# Designing a nanobody against the sensor histidine kinase RcsC

This site on RcsC, a sensor histidine kinase from Burkholderiaceae, poses a problem of mixed chemistry. Aromatic and aliphatic side chains lie among charged and polar ones, across helices, strands and loops. A binder has to cover the greasy patches without leaving their polar neighbours buried and unpaired. Every structure and outcome described here is computed, not measured.

Target sequence, possibly a single domain of the protein: MKVLLVDDYSATTDLLADVACSMGHAVTKAYCGADALVAAGGDGAFDFILVDIGLPDINGHELCLRLRASEKYASRRIFSMTAYDDVRERFDMSCFDGQLVKPLSLEQFESLLSD

Starting nanobody: QVQLQESGGGLVQAGSSLRLACAATGSGLDILNMGWYRQAPGKQRGMVAIIADDGRTEYADSVKGRFTISRDNAKNTVYLQMNSLKPEDTATYYCHAFILHEYGGGLIALNYWGQGTQVTVSS

In silico complex, binder last:
Amino acid sequence: MKVLLVDDYSATTDLLADVACSMGHAVTKAYCGADALVAAGGDGAFDFILVDIGLPDINGHELCLRLRASEKYASRRIFSMTAYDDVRERFDMSCFDGQLVKPLSLEQFESLLSD
Amino acid sequence: QVQLQESGGGLVQAGSSLRLACAATGSGLDILNMGWYRQAPGKQRGMVAIIADDGRTEYADSVKGRFTISRDNAKNTVYLQMNSLKPEDTATYYCHAFILHEYGGGLIALNYWGQGTQVTVSS
Repeated sequence: MKVLLVDDYSATTDLLADVACSMGHAVTKAYCGADALVAAGGDGAFDFILVDIGLPDINGHELCLRLRASEKYASRRIFSMTAYDDVRERFDMSCFDGQLVKPLSLEQFESLLSD
Repeated sequence: QVQLQESGGGLVQAGSSLRLACAATGSGLDILNMGWYRQAPGKQRGMVAIIADDGRTEYADSVKGRFTISRDNAKNTVYLQMNSLKPEDTATYYCHAFILHEYGGGLIALNYWGQGTQVTVSS
């Protein structure tokens, strides 16, 4: 699959990217919402996008809404990485296909990509 | 698996009231939020009201003061009391549940939707 990982923590992003690459996926990393929008606007479409809610420039939810506004990503798989307290506090997050609750396990991430 | 069943829709005159109900069925459900969204012809689906398992609520500005959401956690059921109905409230109303699951050694929260119930408000 073409995979986009969006997270401002480079150590976490690099680890998840290494796992996805070892599974045979083509992985693009973005460390902020602006870079994610540029990557998503390129040729083709990502099959799977994982977005940290706490991005430095825009909220990951806003990034998801912008992606969904295009026909290109209207039905593509978009998941969040969200802290437990935010999952319980935030309303109207239905633009994501699902929200992975931090801390993530590598098994959880691998299972999601194998779906 | 998880199923959401709506009831209580119908055709009413402006100024009338309706009460919607939605029950979630399934085993061991950890339902974080339940609520109602609506979609009128030619419009996108929009949030109407949401209630969390701890009783916190959020309403769309267009329904504040007229609609009241409530929840019976023991029955996994959400209710929407719709008072002072207007023709603008005409829409298909969808029950929504936001449910926490164990998945691959961690937790994932997923969205679930009902089939929808029609509310039509005549002038």

Numbering runs sequentially along each chain, without an antibody numbering scheme. Target residues are labelled as such, and all others belong to the binder. Each design is built on the baseline, the best design up to that point, and compared with it.

At the start, CDR1, CDR2 and framework Tyr37 meet the target between Arg88 and Asp92. CDR3 forms backbone hydrogen bonds with the target strand at Gln99 and Val101, and reaches the target helix carrying Gln108, Ser111 and Leu112.

## Asp30→Asn + Ala52→Lys + Tyr103→Phe + Ile108→Ala

This design is predicted to bind better and becomes the baseline. In CDR2, Ala52 only rests against target Phe91, whereas Lys52 also lies along target Glu89 and hydrogen-bonds to the backbone of target Arg88 and Arg90. In CDR3, Phe103 keeps the tyrosine's helix packing without its hydrogen bonds, and Ala108 retains target Leu100 but loses target Phe79. Position 30 has no steady contact either way. The lysine's new bonds are a plausible source of the gain, though no swap is isolated.

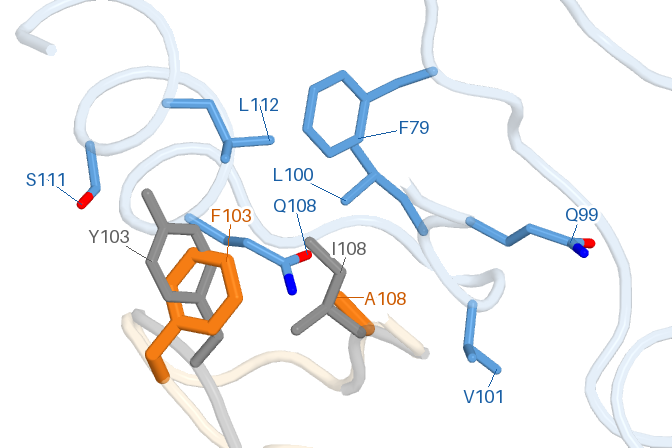
Tyr103→Phe and Ile108→Ala near target Phe79, Leu100, Gln108, Ser111 and Leu112, with old side chains gray, new ones orange and target residues blue. The close-ups each come from a single predicted structure, whose polar contacts are dashed; the text goes by what most predictions agree on, which may be fewer bonds.

## Asn33→Asp

Predicted binding is stronger with this single CDR1 swap, which is carried forward. Asn33 hydrogen-bonds to the backbone of target Phe91, while Asp33 only grazes target Arg90. Elsewhere, Tyr37 and His96 gain contacts with target Ser94, and Lys52 packs against target Arg88, although Tyr37 and Phe98 each lose a packing contact. A negative charge may suit the nearby arginines, but no salt bridge appears to support that idea.

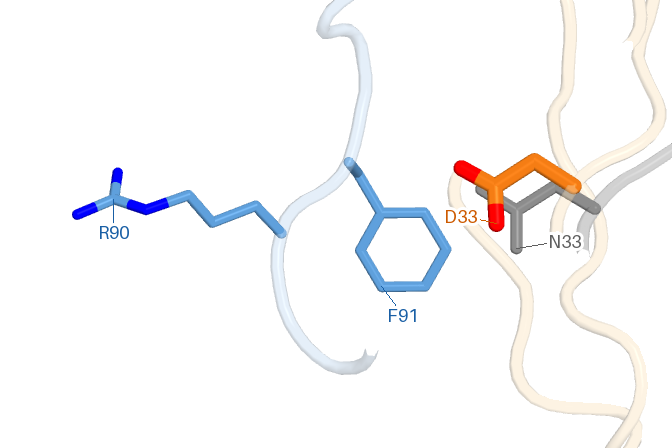
Asn33→Asp beside target Arg90 and Phe91.

## Lys52→Met + Asp53→Tyr + Thr57→Leu + Gly104→Leu

The result is a far poorer predicted binder, so the baseline stays. The complex cannot be modelled reliably, which leaves only the old contacts to reason from. Methionine cannot reproduce the hydrogen bonds of Lys52, and tyrosine cannot form the salt bridge between Asp53 and target Arg88. Losing both CDR2 anchors probably matters, though the two leucines may contribute.

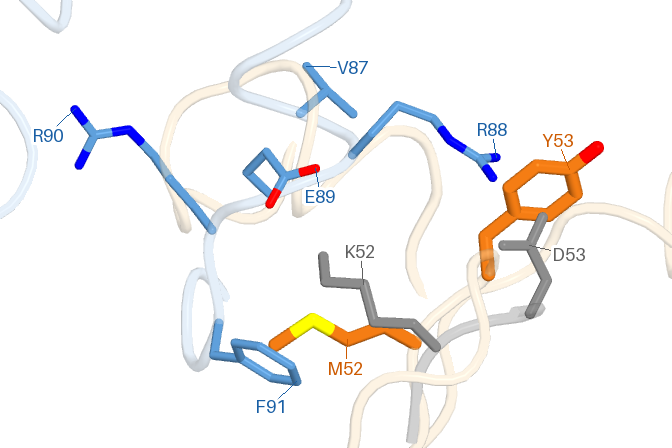
Lys52→Met and Asp53→Tyr, laid onto the baseline pose, beside target Val87 to Phe91.

## Phe98→Ser + Phe103→Tyr + Ala109→Tyr + Asn111→Arg

These CDR3 swaps come out far behind in the prediction and are dropped. Ser98 gives up the phenylalanine's packing against target Met93, Ser94 and Gln99, and Tyr103 loses target Leu112. Tyr109 adds contacts with target Val87 and Val101, and Arg111 with target Met93 and Ser94, both keeping their backbone bonds. The larger side chains may crowd the strand pairing, but the contacts do not single out a cause.

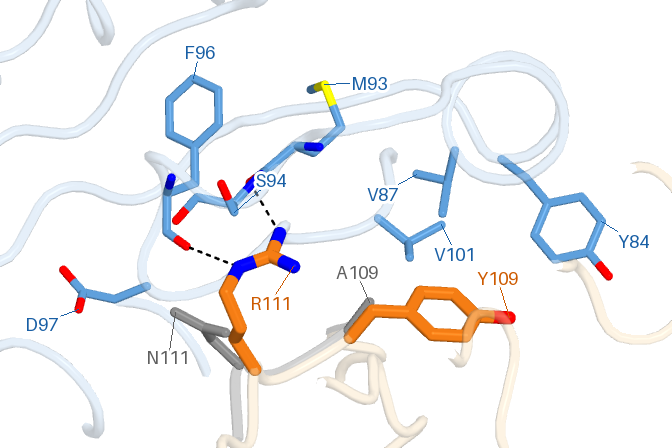
Asn111→Arg and Ala109→Tyr among target Tyr84, Val87, Met93, Ser94, Phe96, Asp97 and Val101.

## Phe98→Ser + His101→Phe + Phe103→Trp

This combination comes out ahead in the prediction and is the new baseline. Trp103 packs against target Gln108 and Leu112 and hydrogen-bonds to target Ser111. An indole offers both a broad ring and a hydrogen-bond donor, which may suit this partly polar helix. Neither Ser98 nor Phe101 touches the target steadily, so the packing of Phe98 appears dispensable. The backbone bond to target Gln108 now comes from Gly106 instead of Gly104 and Leu107.

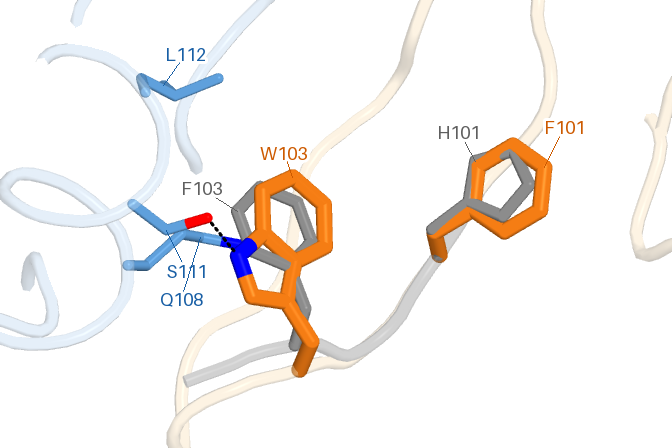
Phe103→Trp and His101→Phe, with target Gln108, Ser111 and Leu112.

## Leu32→Ile + Ile50→Tyr + Arg56→Leu + Asn111→Lys

Predicted binding is much weaker, and none of these swaps is kept. Leu56 loses the arginine's salt bridge to target Glu89 and its bond to the backbone of target Arg88. Tyr50 gains a hydrogen bond to target Phe91 but leaves target Asp92. Lys111 trades bonds to the backbone of target Met93 and Phe96 for one to target Gln99, while Ile32 still meets target Arg88. The lost polar anchors are likely contributors.

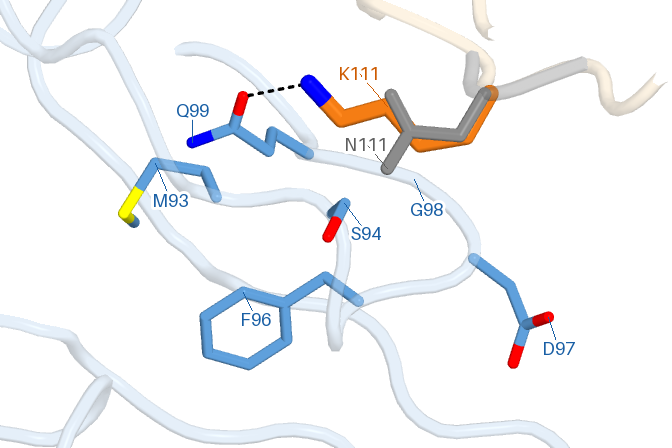
Asn111→Lys near target Met93, Ser94 and Phe96 to Gln99.

## Asp53→Gln + Gly106→Ser + Ala109→Tyr

This design is predicted to bind far worse, leaving the baseline unchanged. Neutral Gln53 loses the salt bridge to target Arg88, which pairs with Asp33 instead. Ser106 adds a bond to the backbone of target Pro103, and Tyr109 spreads over target Tyr84, Arg88, Gln99 and Val101. Meanwhile Ile50 loses target Phe91 and Asp92, suggesting that the new contacts come at the cost of displacing CDR2.

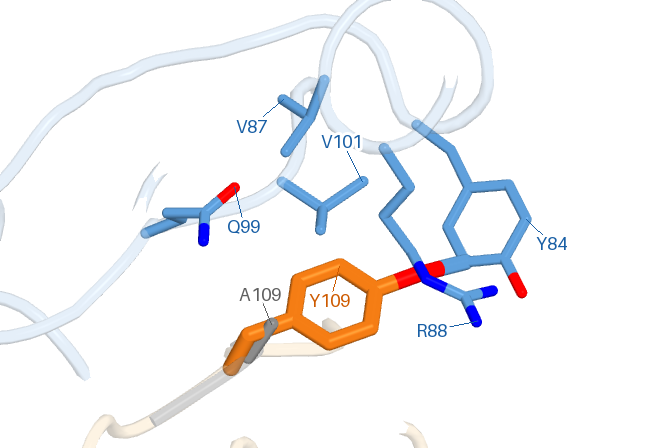
Ala109→Tyr among target Tyr84, Val87, Arg88, Gln99 and Val101.

## Asp33→Glu + Glu58→Tyr + Ala108→Val + Ala109→Pro

The prediction puts this design far behind, and it is discarded. No dependable binding pose emerges. In the baseline, Glu58 lies against target Phe91, Ala108 against target Leu100, and Ala109 pairs its backbone with target Gln99. Proline lacks a backbone NH and fits poorly in a paired strand, making it a reasonable but unproven suspect.

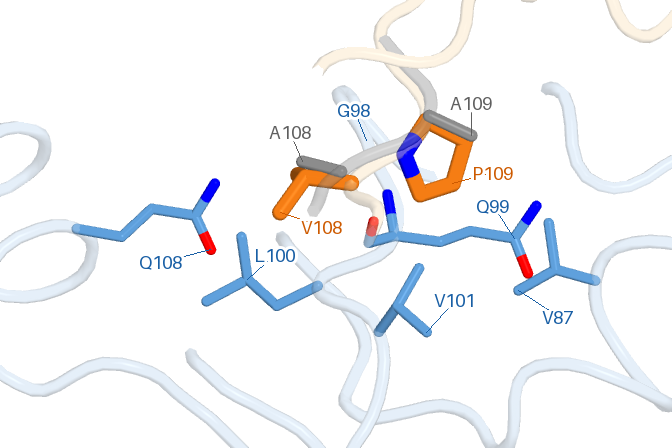
Ala108→Val and Ala109→Pro, overlaid on the baseline pose, near target Val87, Gly98 to Val101 and Gln108.

## Leu32→Phe + Lys52→Pro + Gly105→Pro + Ala108→Asp

These swaps give a much poorer predicted binder and are not retained. The model finds no trustworthy placement on the target. Pro52 cannot supply the lysine's hydrogen bonds, Pro105 restricts a glycine-rich turn, and Asp108 puts a charge where alanine meets target Leu100. Any of these could be responsible, as could the extra bulk of Phe32 beside target Arg88.

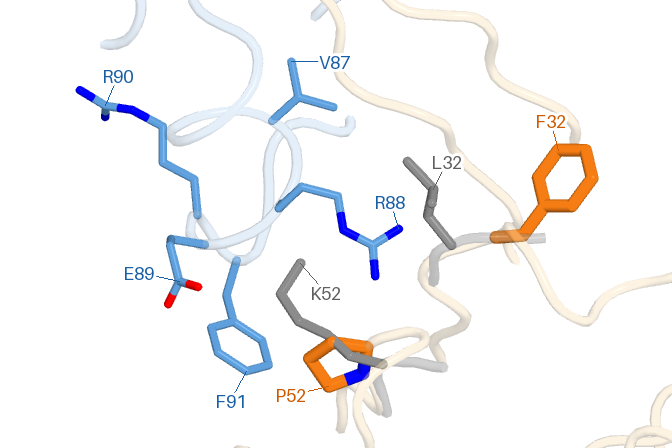
Lys52→Pro and Leu32→Phe, placed on the baseline pose, beside target Val87 to Phe91.

## Gly104→Leu + Ala109→Ile + Leu110→Met

Binding is predicted to be far weaker, and the baseline holds. All three side chains add packing: Leu104 against target Glu107 and Gln108, Ile109 against target Val87, Gln99 and Val101, and Met110 against target Phe79. However, Trp103 loses its bond to target Ser111, Ala108 leaves target Leu100, and Leu32 leaves target Arg88. The added bulk may unseat the loop.

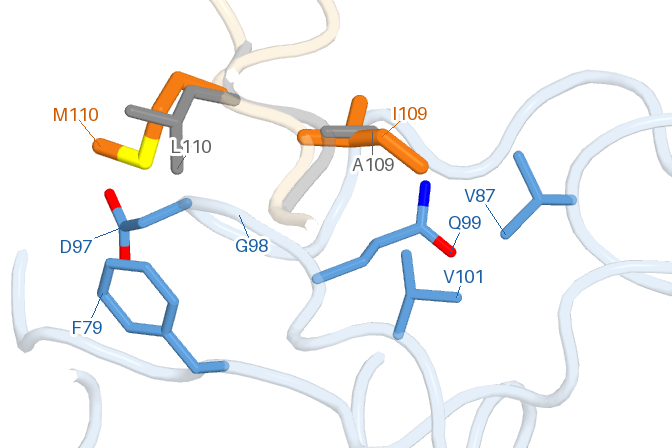
Ala109→Ile and Leu110→Met near target Phe79, Val87, Asp97 to Gln99 and Val101.

## Gly105→His

Predicted binding is about the same, so the glycine stays. Gly105 only brushes target Ser105, whereas His105 hydrogen-bonds to target Glu107. Leu107 loses its packing against target Tyr84, which may offset the new bond. This position in the CDR3 turn appears to have room for a side chain.

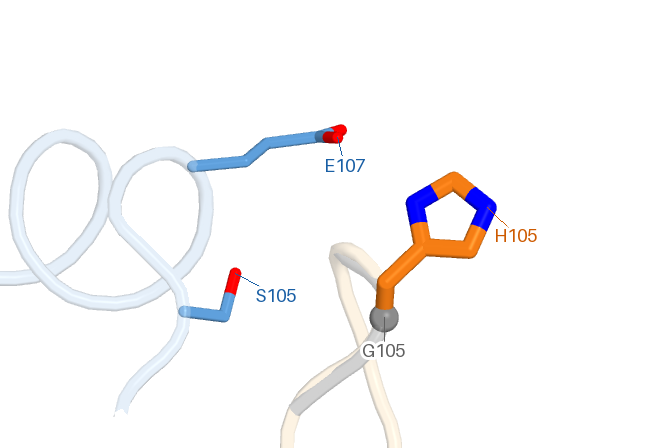
Gly105→His beside target Ser105 and Glu107.

## Leu32→Ile

The design comes out level in the prediction and is not adopted. Both isomers pack against target Arg88, and Lys52 picks up a contact with the same residue. Either aliphatic shape seems adequate at this CDR1 position.

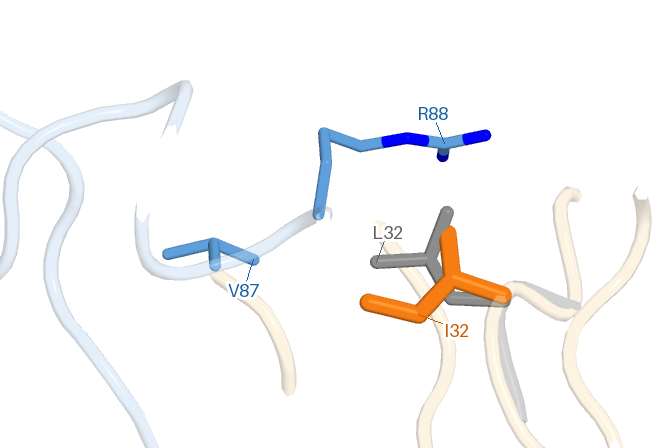
Leu32→Ile next to target Val87 and Arg88.

## Thr57→Met

This swap leaves predicted binding essentially unchanged, and Thr57 remains. Threonine and methionine both make only glancing contact with target Phe91. The longer side chain probably finds no additional surface to cover at this edge of CDR2.

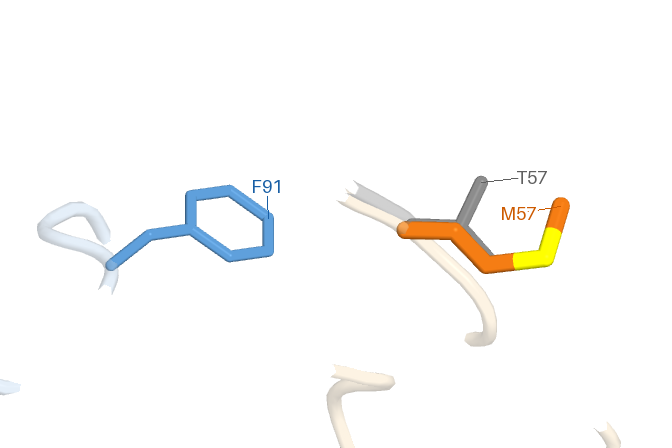
Thr57→Met near target Phe91.

## Gly104→Leu + Gly106→Asn + Ala108→Ser + Ala109→Gly

This is a far poorer predicted binder and is set aside. Leu104 packs against target Glu107 and Gln108 but loses the backbone bond to target Ser105. Asn106 and Ser108 both hydrogen-bond to target Gln108, with Ser108 giving up target Leu100. Gly109 still pairs with target Gln99, while Trp103 loses its bond to target Ser111. Replacing two turn glycines may strain the loop more than the new bonds can repay.

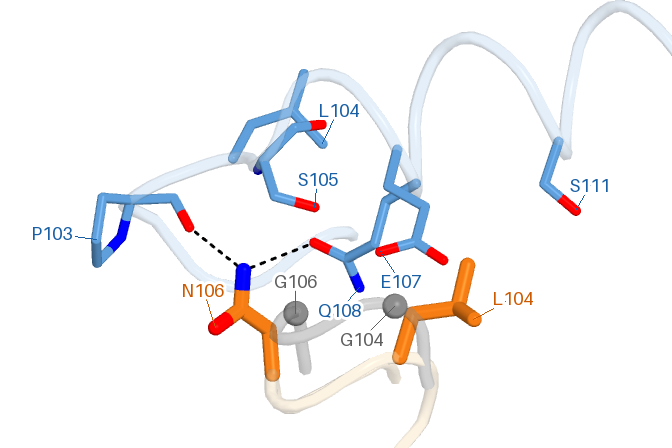
Gly104→Leu and Gly106→Asn near target Pro103 to Ser105, Glu107, Gln108 and Ser111.

## Ile50→Tyr + Trp103→Phe + Leu107→Trp

The design is predicted to bind much worse and is dropped. Tyr50 keeps target Phe91 but loses target Asp92, against which framework Tyr37 and Met47 also stop packing. Phe103 cannot hydrogen-bond to target Ser111, and Trp107 holds target Val101 but not Tyr84. The rings at 50 and 107 may fit less well than the branched aliphatic side chains they replace.

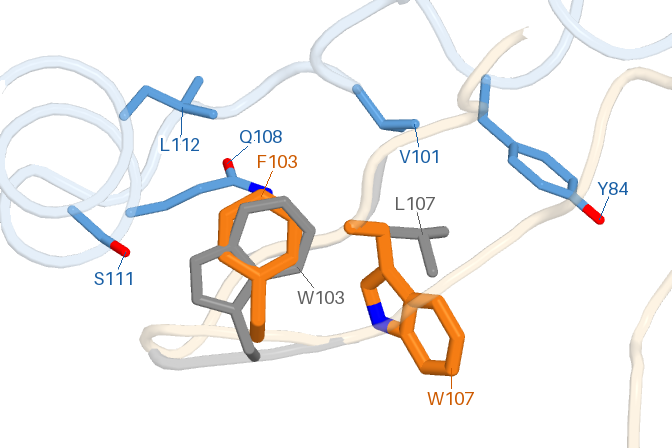
Leu107→Trp and Trp103→Phe among target Tyr84, Val101, Gln108, Ser111 and Leu112.

## Asp33→Asn + Glu58→Asp + Gly106→Ser

Predicted binding barely moves, and the baseline is retained. Asn33 remains peripheral, and Asp58 meets target Phe91 as the glutamate does. Ser106 adds bonds to the backbone of target Val101 and Pro103, while Trp103 loses target Leu112 and Ala108 loses target Leu100. Gains and losses may cancel, and they could be masking the earlier predicted advantage of Asp33.

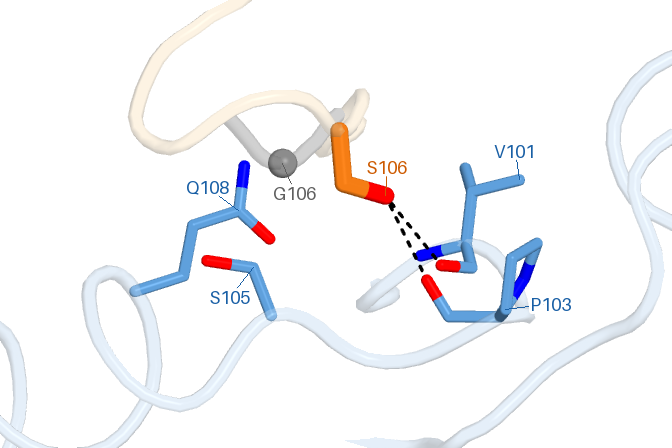
Gly106→Ser among target Val101, Pro103, Ser105 and Gln108.

## Asp53→Trp + Gly104→Tyr + Gly105→Thr

This set falls far behind in the prediction and is not kept. Trp53 replaces the salt bridge to target Arg88 with packing alone, and Arg56 loses its bond to that residue's backbone. Tyr104 lies against target Glu107 and Ser111 and gives up its backbone bond to target Ser105, which Thr105 binds instead. Trp103 also loses its hydrogen bond. Aromatic bulk seems a poor substitute for these polar contacts.

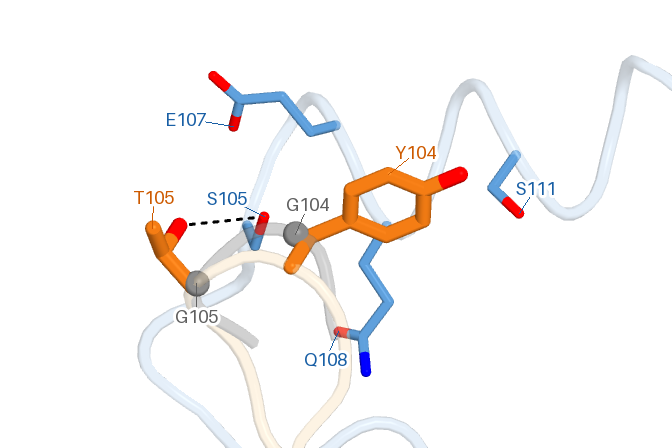
Gly104→Tyr and Gly105→Thr near target Ser105, Glu107, Gln108 and Ser111.

## Gly106→Lys

This swap alone makes predicted binding far weaker, so Gly106 stays. Lys106 packs against target Ser105 but loses the backbone bond to target Gln108, which passes to Leu107. Such small contact changes do not fully explain the drop. Since serine is tolerated here in one combination, the turn may accept a small side chain but not a long, charged one.

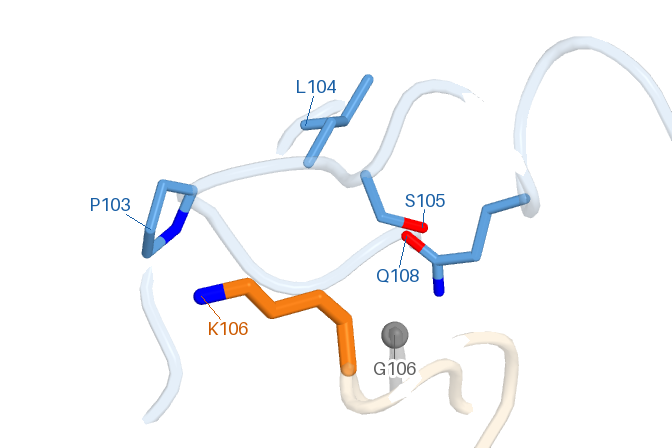
Gly106→Lys beside target Pro103, Leu104, Ser105 and Gln108.

## Ile50→Thr + Leu107→Gln + Ala108→Arg

The design is predicted to bind far worse and does not replace the baseline. Thr50 loses target Asp92, and Gln107 loses target Tyr84. Arg108 reaches target Leu112, bonds to the backbone of target Gln108 and forms a salt bridge with target Asp115. At the same time, Trp103 loses target Leu112 and Gly106 loses its backbone bond. The arginine may intrude on the tryptophan's space while the other two swaps weaken hydrophobic packing.

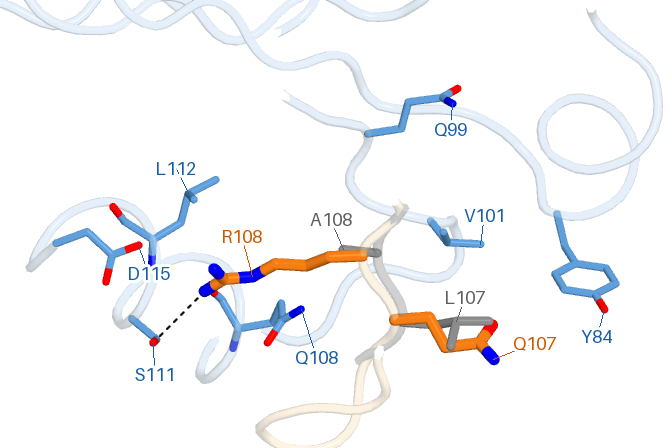
Ala108→Arg and Leu107→Gln among target Tyr84, Gln99, Val101, Gln108, Ser111, Leu112 and Asp115.

## The resulting nanobody

The best design overall carries Asp30→Asn + Asn33→Asp + Ala52→Lys + Phe98→Ser + His101→Phe + Tyr103→Trp + Ile108→Ala. It is predicted to bind far better than the starting nanobody, with a confidently modelled interface.

Its sequence: QVQLQESGGGLVQAGSSLRLACAATGSGLNILDMGWYRQAPGKQRGMVAIIKDDGRTEYADSVKGRFTISRDNAKNTVYLQMNSLKPEDTATYYCHASILFEWGGGLAALNYWGQGTQVTVSS

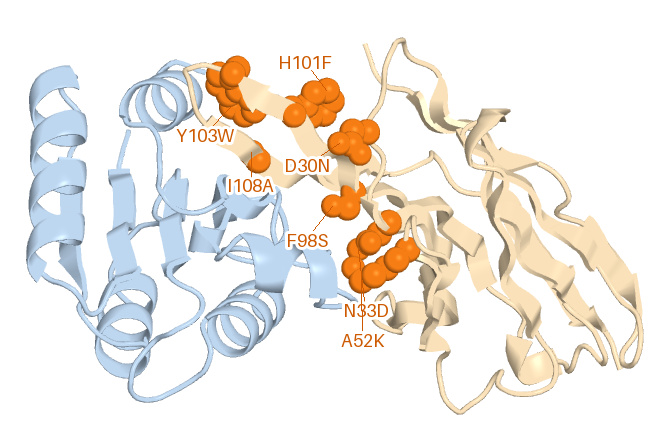
The whole complex, with the target pale blue, the binder pale orange and side chains that differ from the start as orange spheres.

## What this target wants from a binder

Around target Arg88 to Arg90, the predictions favor charged side chains with specific partners. Lys52 donates hydrogen bonds to the target backbone, Asp53 pairs with target Arg88, and Arg56 pairs with target Glu89. Aspartate at 33 is modestly supported. Nearby, the predictions favor aliphatic Ile50 against target Phe91 and Asp92, with Tyr37, Met47, His96 and Trp113 covering target Asp92 and Ser94.

Along the target strand, they favor a CDR3 that pairs through its backbone and keeps its side chains compact. Leu107 covers target Tyr84 and Val101, Ala108 meets target Leu100, Ala109 pairs with target Gln99, and Asn111 bonds to the target backbone at Met93, Phe96 and Asp97. At the target helix bearing Ser111, they favor Trp103, which both packs and hydrogen-bonds, followed by a turn with glycine at 104 and glycine or perhaps serine at 106. Positions 32, 57 and 105 accept the single swaps tried without predicted gain.

The predictions disfavor removing the CDR2 charges, replacing Ile50 or Leu107, adding bulk at 104 or 109, and introducing proline into the contacting loops. These warnings all come from combined swaps, and only lysine at 106 is shown to be unfavorable on its own. Across the site, extra contacts rarely improve predicted binding when they displace existing ones.